Fitting a small helical binder to an RNA phosphodiesterase

How does a small protein hold on to a surface that is both oily and polar? This site on the RNA 2',3'-cyclic phosphodiesterase of Angelakisella massiliensis mixes aromatic rings and prolines with charged side chains and exposed backbone. A binder has to cover the greasy parts without leaving polar groups stranded away from water.

The target sequence: MSRLFAAILPDDPFRDALETLAGGAVTLAGGGKVTPRENFHLTLAFLGETSRQEAALEGLMAVEIPAFSLELGQGGFFPGHRGNTLWQGVKPCPSLAALQRQLWSELTRRGFSLEDRPFLPHFTLARGSGGKYFSSPPPSALPSLKVSSVWLMESIFTGSGVRYRPMGQRQLNHNLHQQ

The starting binder, a three-helix design of 70 residues: NNLTEIIITLFKMFFDIDEEEELTEEDVKEGAEYLIEKFKKEYEESDDEDEKEYYKEMVEYFEKLLKLLE

Predicted starting complex, target first:
Amino acid sequence: MSRLFAAILPDDPFRDALETLAGGAVTLAGGGKVTPRENFHLTLAFLGETSRQEAALEGLMAVEIPAFSLELGQGGFFPGHRGNTLWQGVKPCPSLAALQRQLWSELTRRGFSLEDRPFLPHFTLARGSGGKYFSSPPPSALPSLKVSSVWLMESIFTGSGVRYRPMGQRQLNHNLHQQ
Amino acid sequence: NNLTEIIITLFKMFFDIDEEEELTEEDVKEGAEYLIEKFKKEYEESDDEDEKEYYKEMVEYFEKLLKLLE
């Protein structure tokens, strides 16, 4: 049994931007534990505890969305007893929405029990913040993220926290005339 | 209350909150109210019809969740 999810992973320039945003977010909110650089990701689907990793990977491989670009949107928070979660949203993106819908459909066809709810794409910046408000940093020359792959990830819980292990990837096709 | 517990679980999934973390009905109400205000503001500020439709759907979804908690 493994805890699996499907995700978009940032590249190094995007990770730099997320680290800067996370540092600013915890400063503004008055505390919190910043997400480790290697843990930044955008969750597309949570599969839960399962032994069916090959079926999950087949679901990813069935995706037919071309590569696309993402831009960061406004940040926010969500309250909790052990402190707030601080997060950074993405601007609405038709290709991202289509990717999530197609992935949801392909995984559901393969028997995964996925919740039917709106997609709220985001990067978790920090947890355990004492502050109630997280203001978006002003837009600056923030990089866009070129989404070239969808990853199947495993969550591994250790004594020192959570680590994410890649289990496989679906590389997204580029423009069709470049086949 | 089973419905309240279902909605709390949904919010934990939305924000990748640890299943063992305590999240109360008041946390969910506050979070939903914040998101409604945020998406309403983004709706008003957007000039893109696809973005406006997305923000409208988010507002409607979270307003519906709040009604279920009444």

Every structure and outcome here is computed, with no measured affinity to back it up. Each variant is built on the best design so far, called the working design, and compared with it.

We begin with aspartate 16 to serine, in the loop after the binder's first helix, where the backbone hydrogen-bonds to target Arg127. The variant is predicted to bind much more weakly and has no reliable bound position. Serine has the same backbone atoms, so the aspartate side chain probably matters, perhaps by shaping the loop or offering negative charge near the arginine.

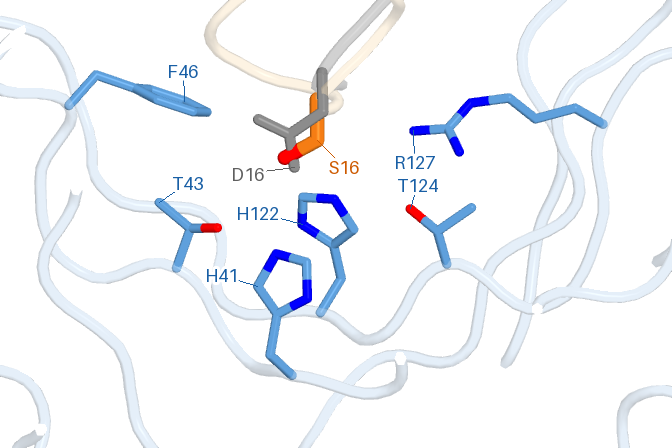
Aspartate 16 to serine near target Thr43 and Arg127, with the old side chain gray, the new one orange and target residues blue. Throughout, dashed lines are the polar contacts of just the one model drawn; some don't hold up in repeat predictions, and the text doesn't count them.

Next come leucine 10 to isoleucine and phenylalanine 14 to methionine, both in the first helix. The leucine rests on target Glu115 and Arg117, the phenylalanine on Arg117, Pro118 and Leu120. The modelled interaction gets stronger, and both edits enter the working design. Yet Ile10 only grazes target Arg117, and Met14 keeps just Leu120. These reduced contacts do not explain the gain, and neither edit can claim it alone.

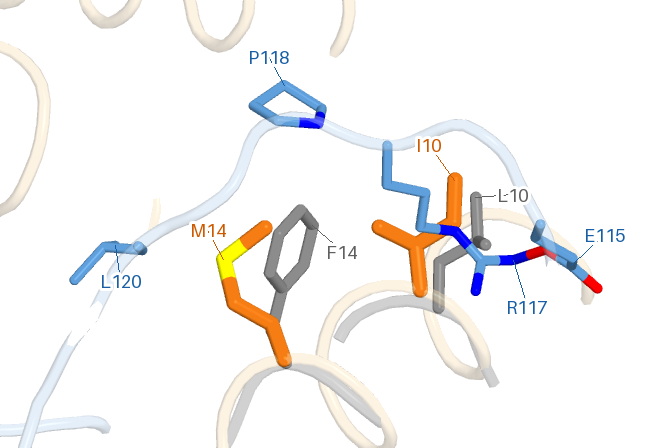
Leucine 10 to isoleucine and phenylalanine 14 to methionine, beside target Glu115, Arg117, Pro118 and Leu120.

Aspartate 16 to glutamate is paired with aspartate 27 to arginine. Binder Asp16 now hydrogen-bonds to target Thr43 as well as Arg127, while Asp27, in the second helix, lies against target Pro79 and Gly80. The calculation strongly disfavors the pair and finds no dependable placement. Glutamate may keep the charge but overreach, or the bulky, positive arginine may be responsible.

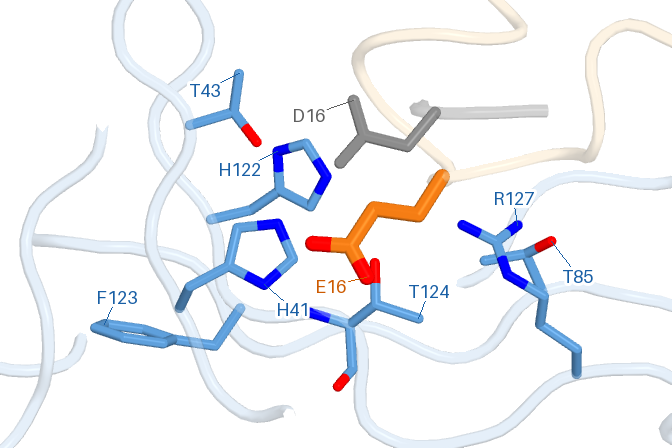
Aspartate 16 to glutamate, laid onto the earlier design's pose, near target Thr43, His122 and Arg127.

Another variant adds a hydroxyl and removes one: phenylalanine 15 to tyrosine and tyrosine 54 to phenylalanine. Binder Phe15 nestles among target Phe78, Trp87 and His122, with its backbone bonded to Arg127. Tyr54, in the third helix, touches target Pro92 and hydrogen-bonds to the backbone of Phe119. The result is a far poorer predicted binder. Both hydrogen bonds vanish, Tyr15 trades target His122 for Leu120, and binder Glu30 loses its salt bridge to target Lys132. Either edit could plausibly upset this polar network.

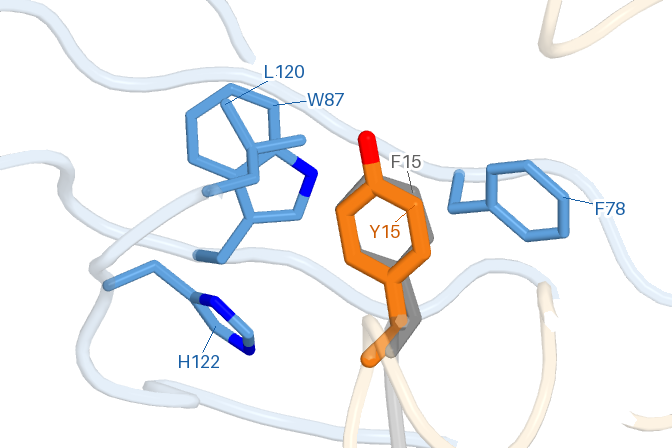
Phenylalanine 15 to tyrosine among target Phe78, Trp87, Leu120 and His122.

Tyrosine 55 to glutamine replaces another third-helix ring lying on target Pro92. This comes out behind in the prediction. Glutamine makes no lasting contact, and binder Phe15 slips away from target His122. Aromatic faces pack well against proline, which a flexible amide probably cannot match.

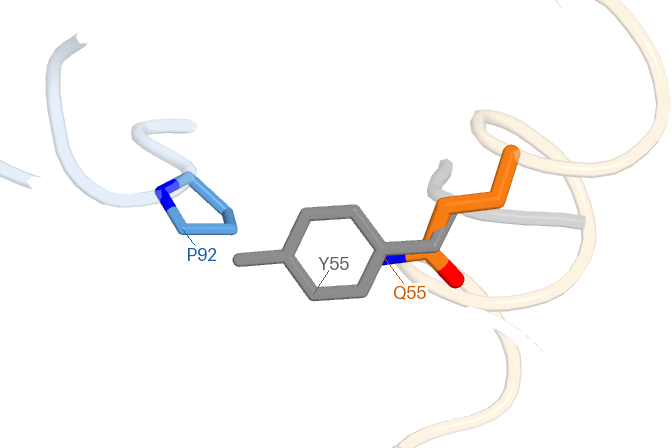
Tyrosine 55 to glutamine beside target Pro92.

Aspartate 27 to asparagine removes the charge from the side chain resting on target Pro79 and Gly80. The variant is predicted to bind more tightly and becomes the working design. Asn27 keeps both contacts and adds a hydrogen bond to the backbone of target His81. The likely advantage is an amide of nearly the same shape that can donate a hydrogen bond as well as accept one.

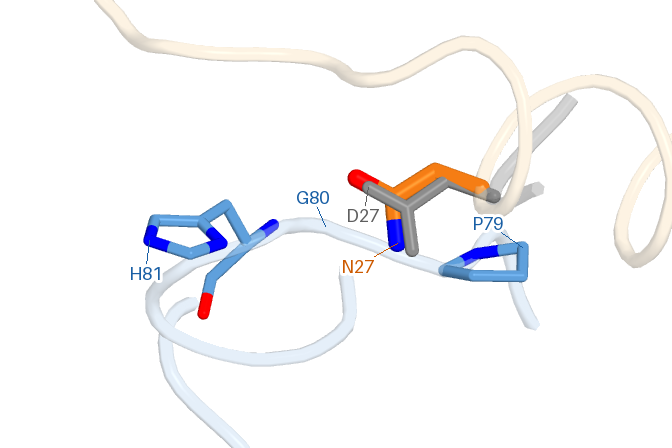
Aspartate 27 to asparagine against target Pro79, Gly80 and His81.

Further along the second helix, tyrosine 34 to glutamate changes a residue that covers target Gly76, Phe77 and Phe134. The modelled interaction gets much weaker, with no trustworthy arrangement of the complex. A carboxylate is presumably a poor substitute for a broad ring on this nonpolar patch.

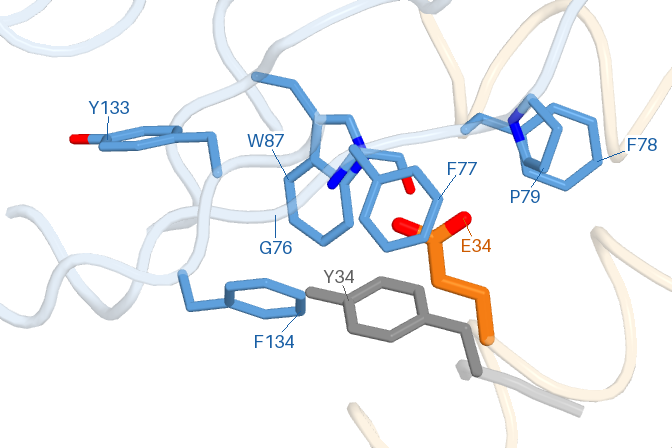
Tyrosine 34 to glutamate, laid onto the earlier design's pose, near target Gly76, Phe77 and Phe134.

Now take asparagine 27 to valine with lysine 38 to glycine. The asparagine holds the target loop from Pro79 to His81, and the lysine, in the same helix, leans on target Trp87. The pair falls far behind in the prediction. Val27 touches target Pro79 and His81 without the hydrogen bond, while Gly38 leaves Trp87 and merely brushes Gln74. New contacts elsewhere evidently do not compensate, and glycine may also loosen the helix.

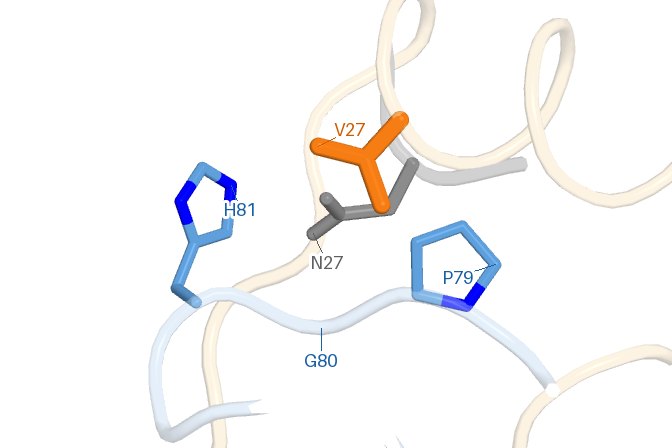
Asparagine 27 to valine beside target Pro79, Gly80 and His81.

Tyrosine 34 to tryptophan and lysine 38 to arginine enlarge the residues over the target's Phe77 patch and Trp87, respectively. This variant is heavily disfavored by the calculation. Trp34 keeps the tyrosine's partners and reaches target Trp87, but Arg38 shifts to Gln74, and binder Phe15 exchanges target His122 for Leu120. The larger groups may crowd the neighboring packing.

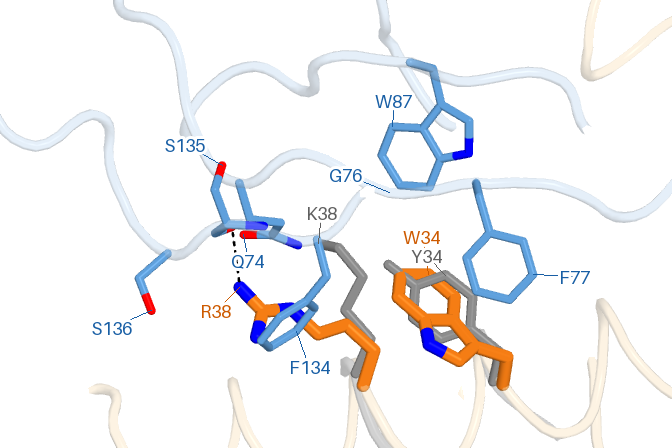
Tyrosine 34 to tryptophan and lysine 38 to arginine, around target Gln74, Phe77, Trp87 and Phe134.

Back in the first helix come isoleucine 10 to threonine and phenylalanine 11 to leucine. The isoleucine skims target Glu115 and Arg117, and the phenylalanine meets target Phe78. Predicted binding is essentially unchanged, so the working design stays. Thr10 hydrogen-bonds to target Glu115 and packs against Arg117, Leu11 still reaches Phe78, and binder Phe15 loses its links to His122 and Arg127. Gains and losses may simply cancel.

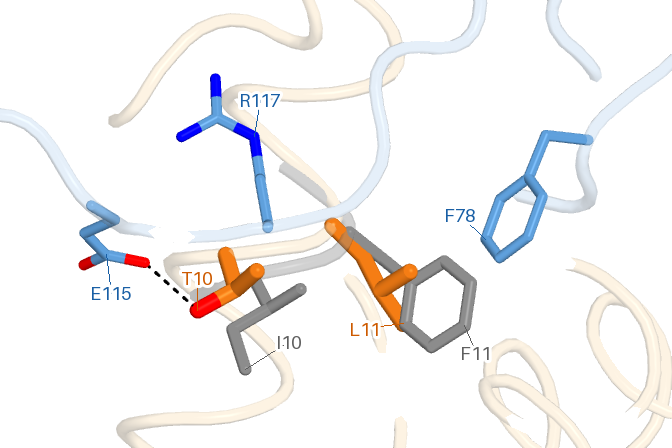
Isoleucine 10 to threonine and phenylalanine 11 to leucine, with target Phe78, Glu115 and Arg117.

Phenylalanine 15 to tyrosine returns, this time with glycine 31 to methionine. The ring sits in the target's aromatic cluster, while the second-helix glycine lightly touches target Phe78 and Pro79. The variant is predicted to bind far more weakly, and its position is uncertain. The hydroxyl may be hard to bury, or methionine may need room that glycine's close approach does not allow.

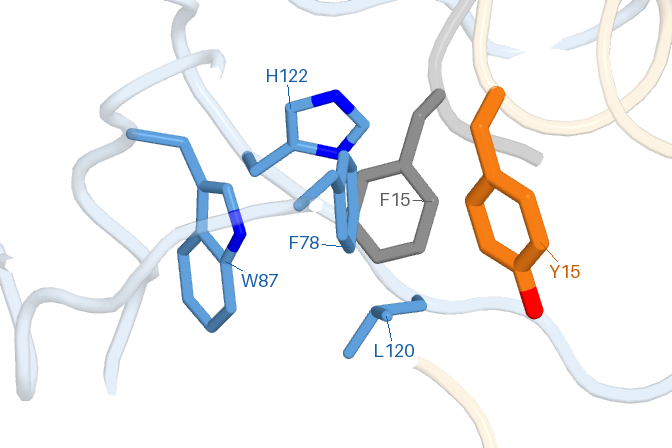
Phenylalanine 15 to tyrosine near target Phe78, Trp87, Leu120 and His122.

Glutamate 30 to leucine comes with phenylalanine 62 to tyrosine. The glutamate lies on target Pro79 and forms the salt bridge with Lys132, while the third-helix phenylalanine just reaches target Leu120. Together they make a much poorer predicted binder. Leu30 cannot pair with the lysine and hardly meets Pro79, and Tyr62 remains marginal. The lost charge pair is a reasonable suspect, though hydrogen bonds around binder residues 14 to 16 also rearrange.

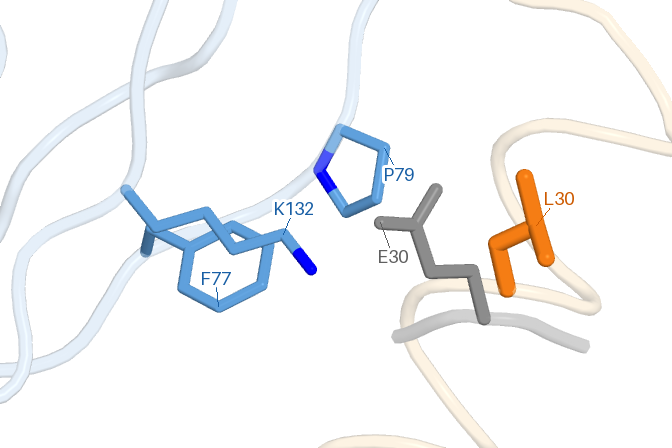
Glutamate 30 to leucine near target Phe77, Pro79 and Lys132.

Glutamate 51 to alanine trims a third-helix side chain touching target Pro92. The prediction comes out about level, and the edit is not kept. Alanine still touches the proline, suggesting that the carboxylate adds little.

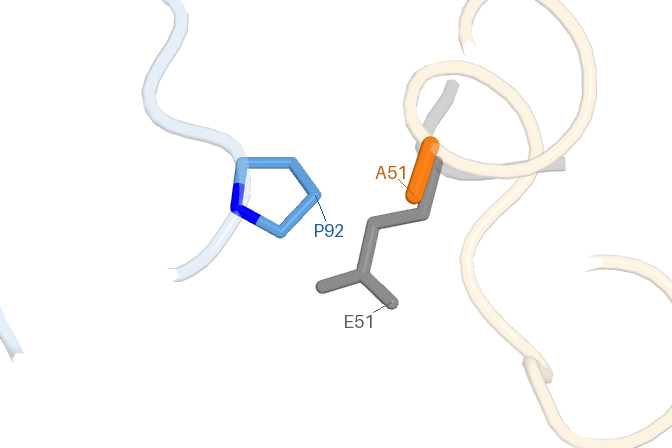
Glutamate 51 to alanine next to target Pro92.

Leucine 23 to serine alters a loop residue resting on target Phe78, and tyrosine 34 to phenylalanine removes the hydroxyl from the ring over Gly76, Phe77 and Phe134. The modelled interaction weakens sharply. Phe34 retains those partners and adds target Trp87, but Ser23 has no stable contact, and binder Leu35 also leaves target Phe78. Uncovering that ring could be the cost, although the missing hydroxyl may contribute.

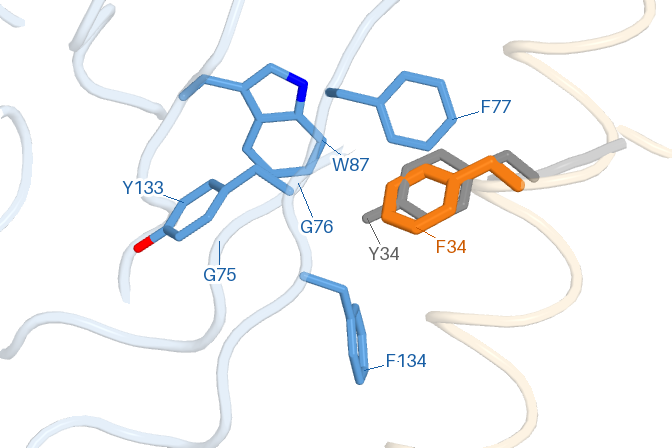
Tyrosine 34 to phenylalanine among target Gly76, Phe77, Trp87 and Phe134.

Phenylalanine 15 to tryptophan and glutamate 51 to tryptophan put large rings at positions facing the target's aromatic cluster and Pro92. The variant lands well behind in the prediction. Trp15 preserves the phenylalanine's contacts, and Trp51 spreads over target Pro92, Cys93 and Pro94. However, binder Leu35 loses target Phe78 and Trp87, and binder Met58 loses Leu120. The added bulk may prop the central surfaces apart.

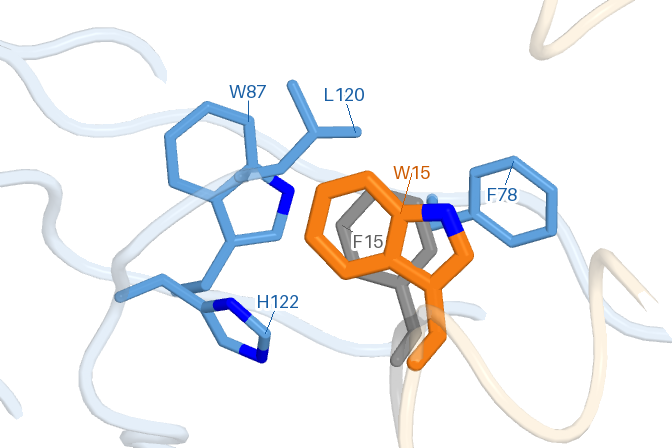
Phenylalanine 15 to tryptophan with target Phe78, Trp87, Leu120 and His122.

Aspartate 18 to proline and aspartate 50 to phenylalanine each remove a charge. Binder Asp18, in the loop, grazes target Phe157, and Asp50, in the third helix, has no regular partner. The calculation favors this variant, and both edits are kept. Phe50 covers target Pro92, Cys93 and Pro94, binder Tyr54 regains Pro92, and Pro18 makes no consistent contact. The new ring on proline packing is an attractive explanation, but Pro18 could also help by stiffening the loop.

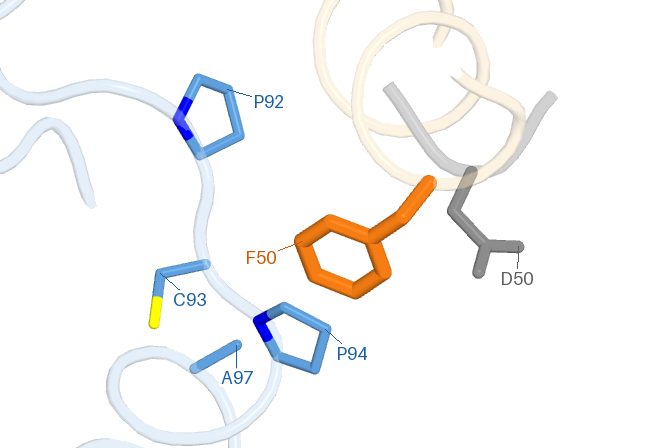
Aspartate 50 to phenylalanine beside target Pro92, Cys93, Pro94 and Ala97.

That variant is the best overall, carrying Ile10, Met14, Pro18, Asn27 and Phe50. It is predicted to bind much more tightly than the starting design, with a confidently modelled interface.

The final sequence: NNLTEIIITIFKMMFDIPEEEELTEENVKEGAEYLIEKFKKEYEESDDEFEKEYYKEMVEYFEKLLKLLE

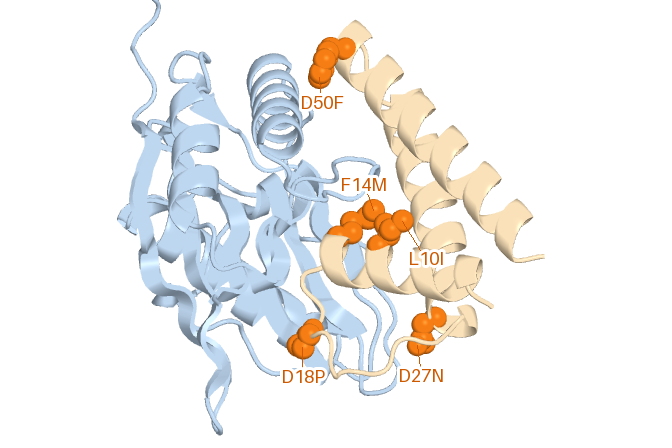
The whole final complex, with the target pale blue, the binder pale orange and side chains that differ from the start as orange spheres.

For this target, the predictions favor a closely fitted nonpolar center. Binder Phe15, supported by Leu23 and Leu35, covers the region around target Phe78 and Trp87, while binder Tyr34 lies over Phe77 and Lys38 leans on Trp87. At the target's Pro92 patch, they favor aromatic rings at binder positions 50, 54 and 55, whereas position 51 tolerates alanine.

Around that center, they favor specific polar partners: binder Asp16 by target Thr43 and Arg127, Asn27 at the His81 backbone, Glu30 opposite Lys132, and Tyr54 bonded to the Phe119 backbone. They disfavor serine at 16, glutamate at 34 and glutamine at 55. Enlarging binder residues 15, 31 or 34 also looks risky, though that evidence comes from paired edits. Touching more of this target does not by itself make a better predicted binder.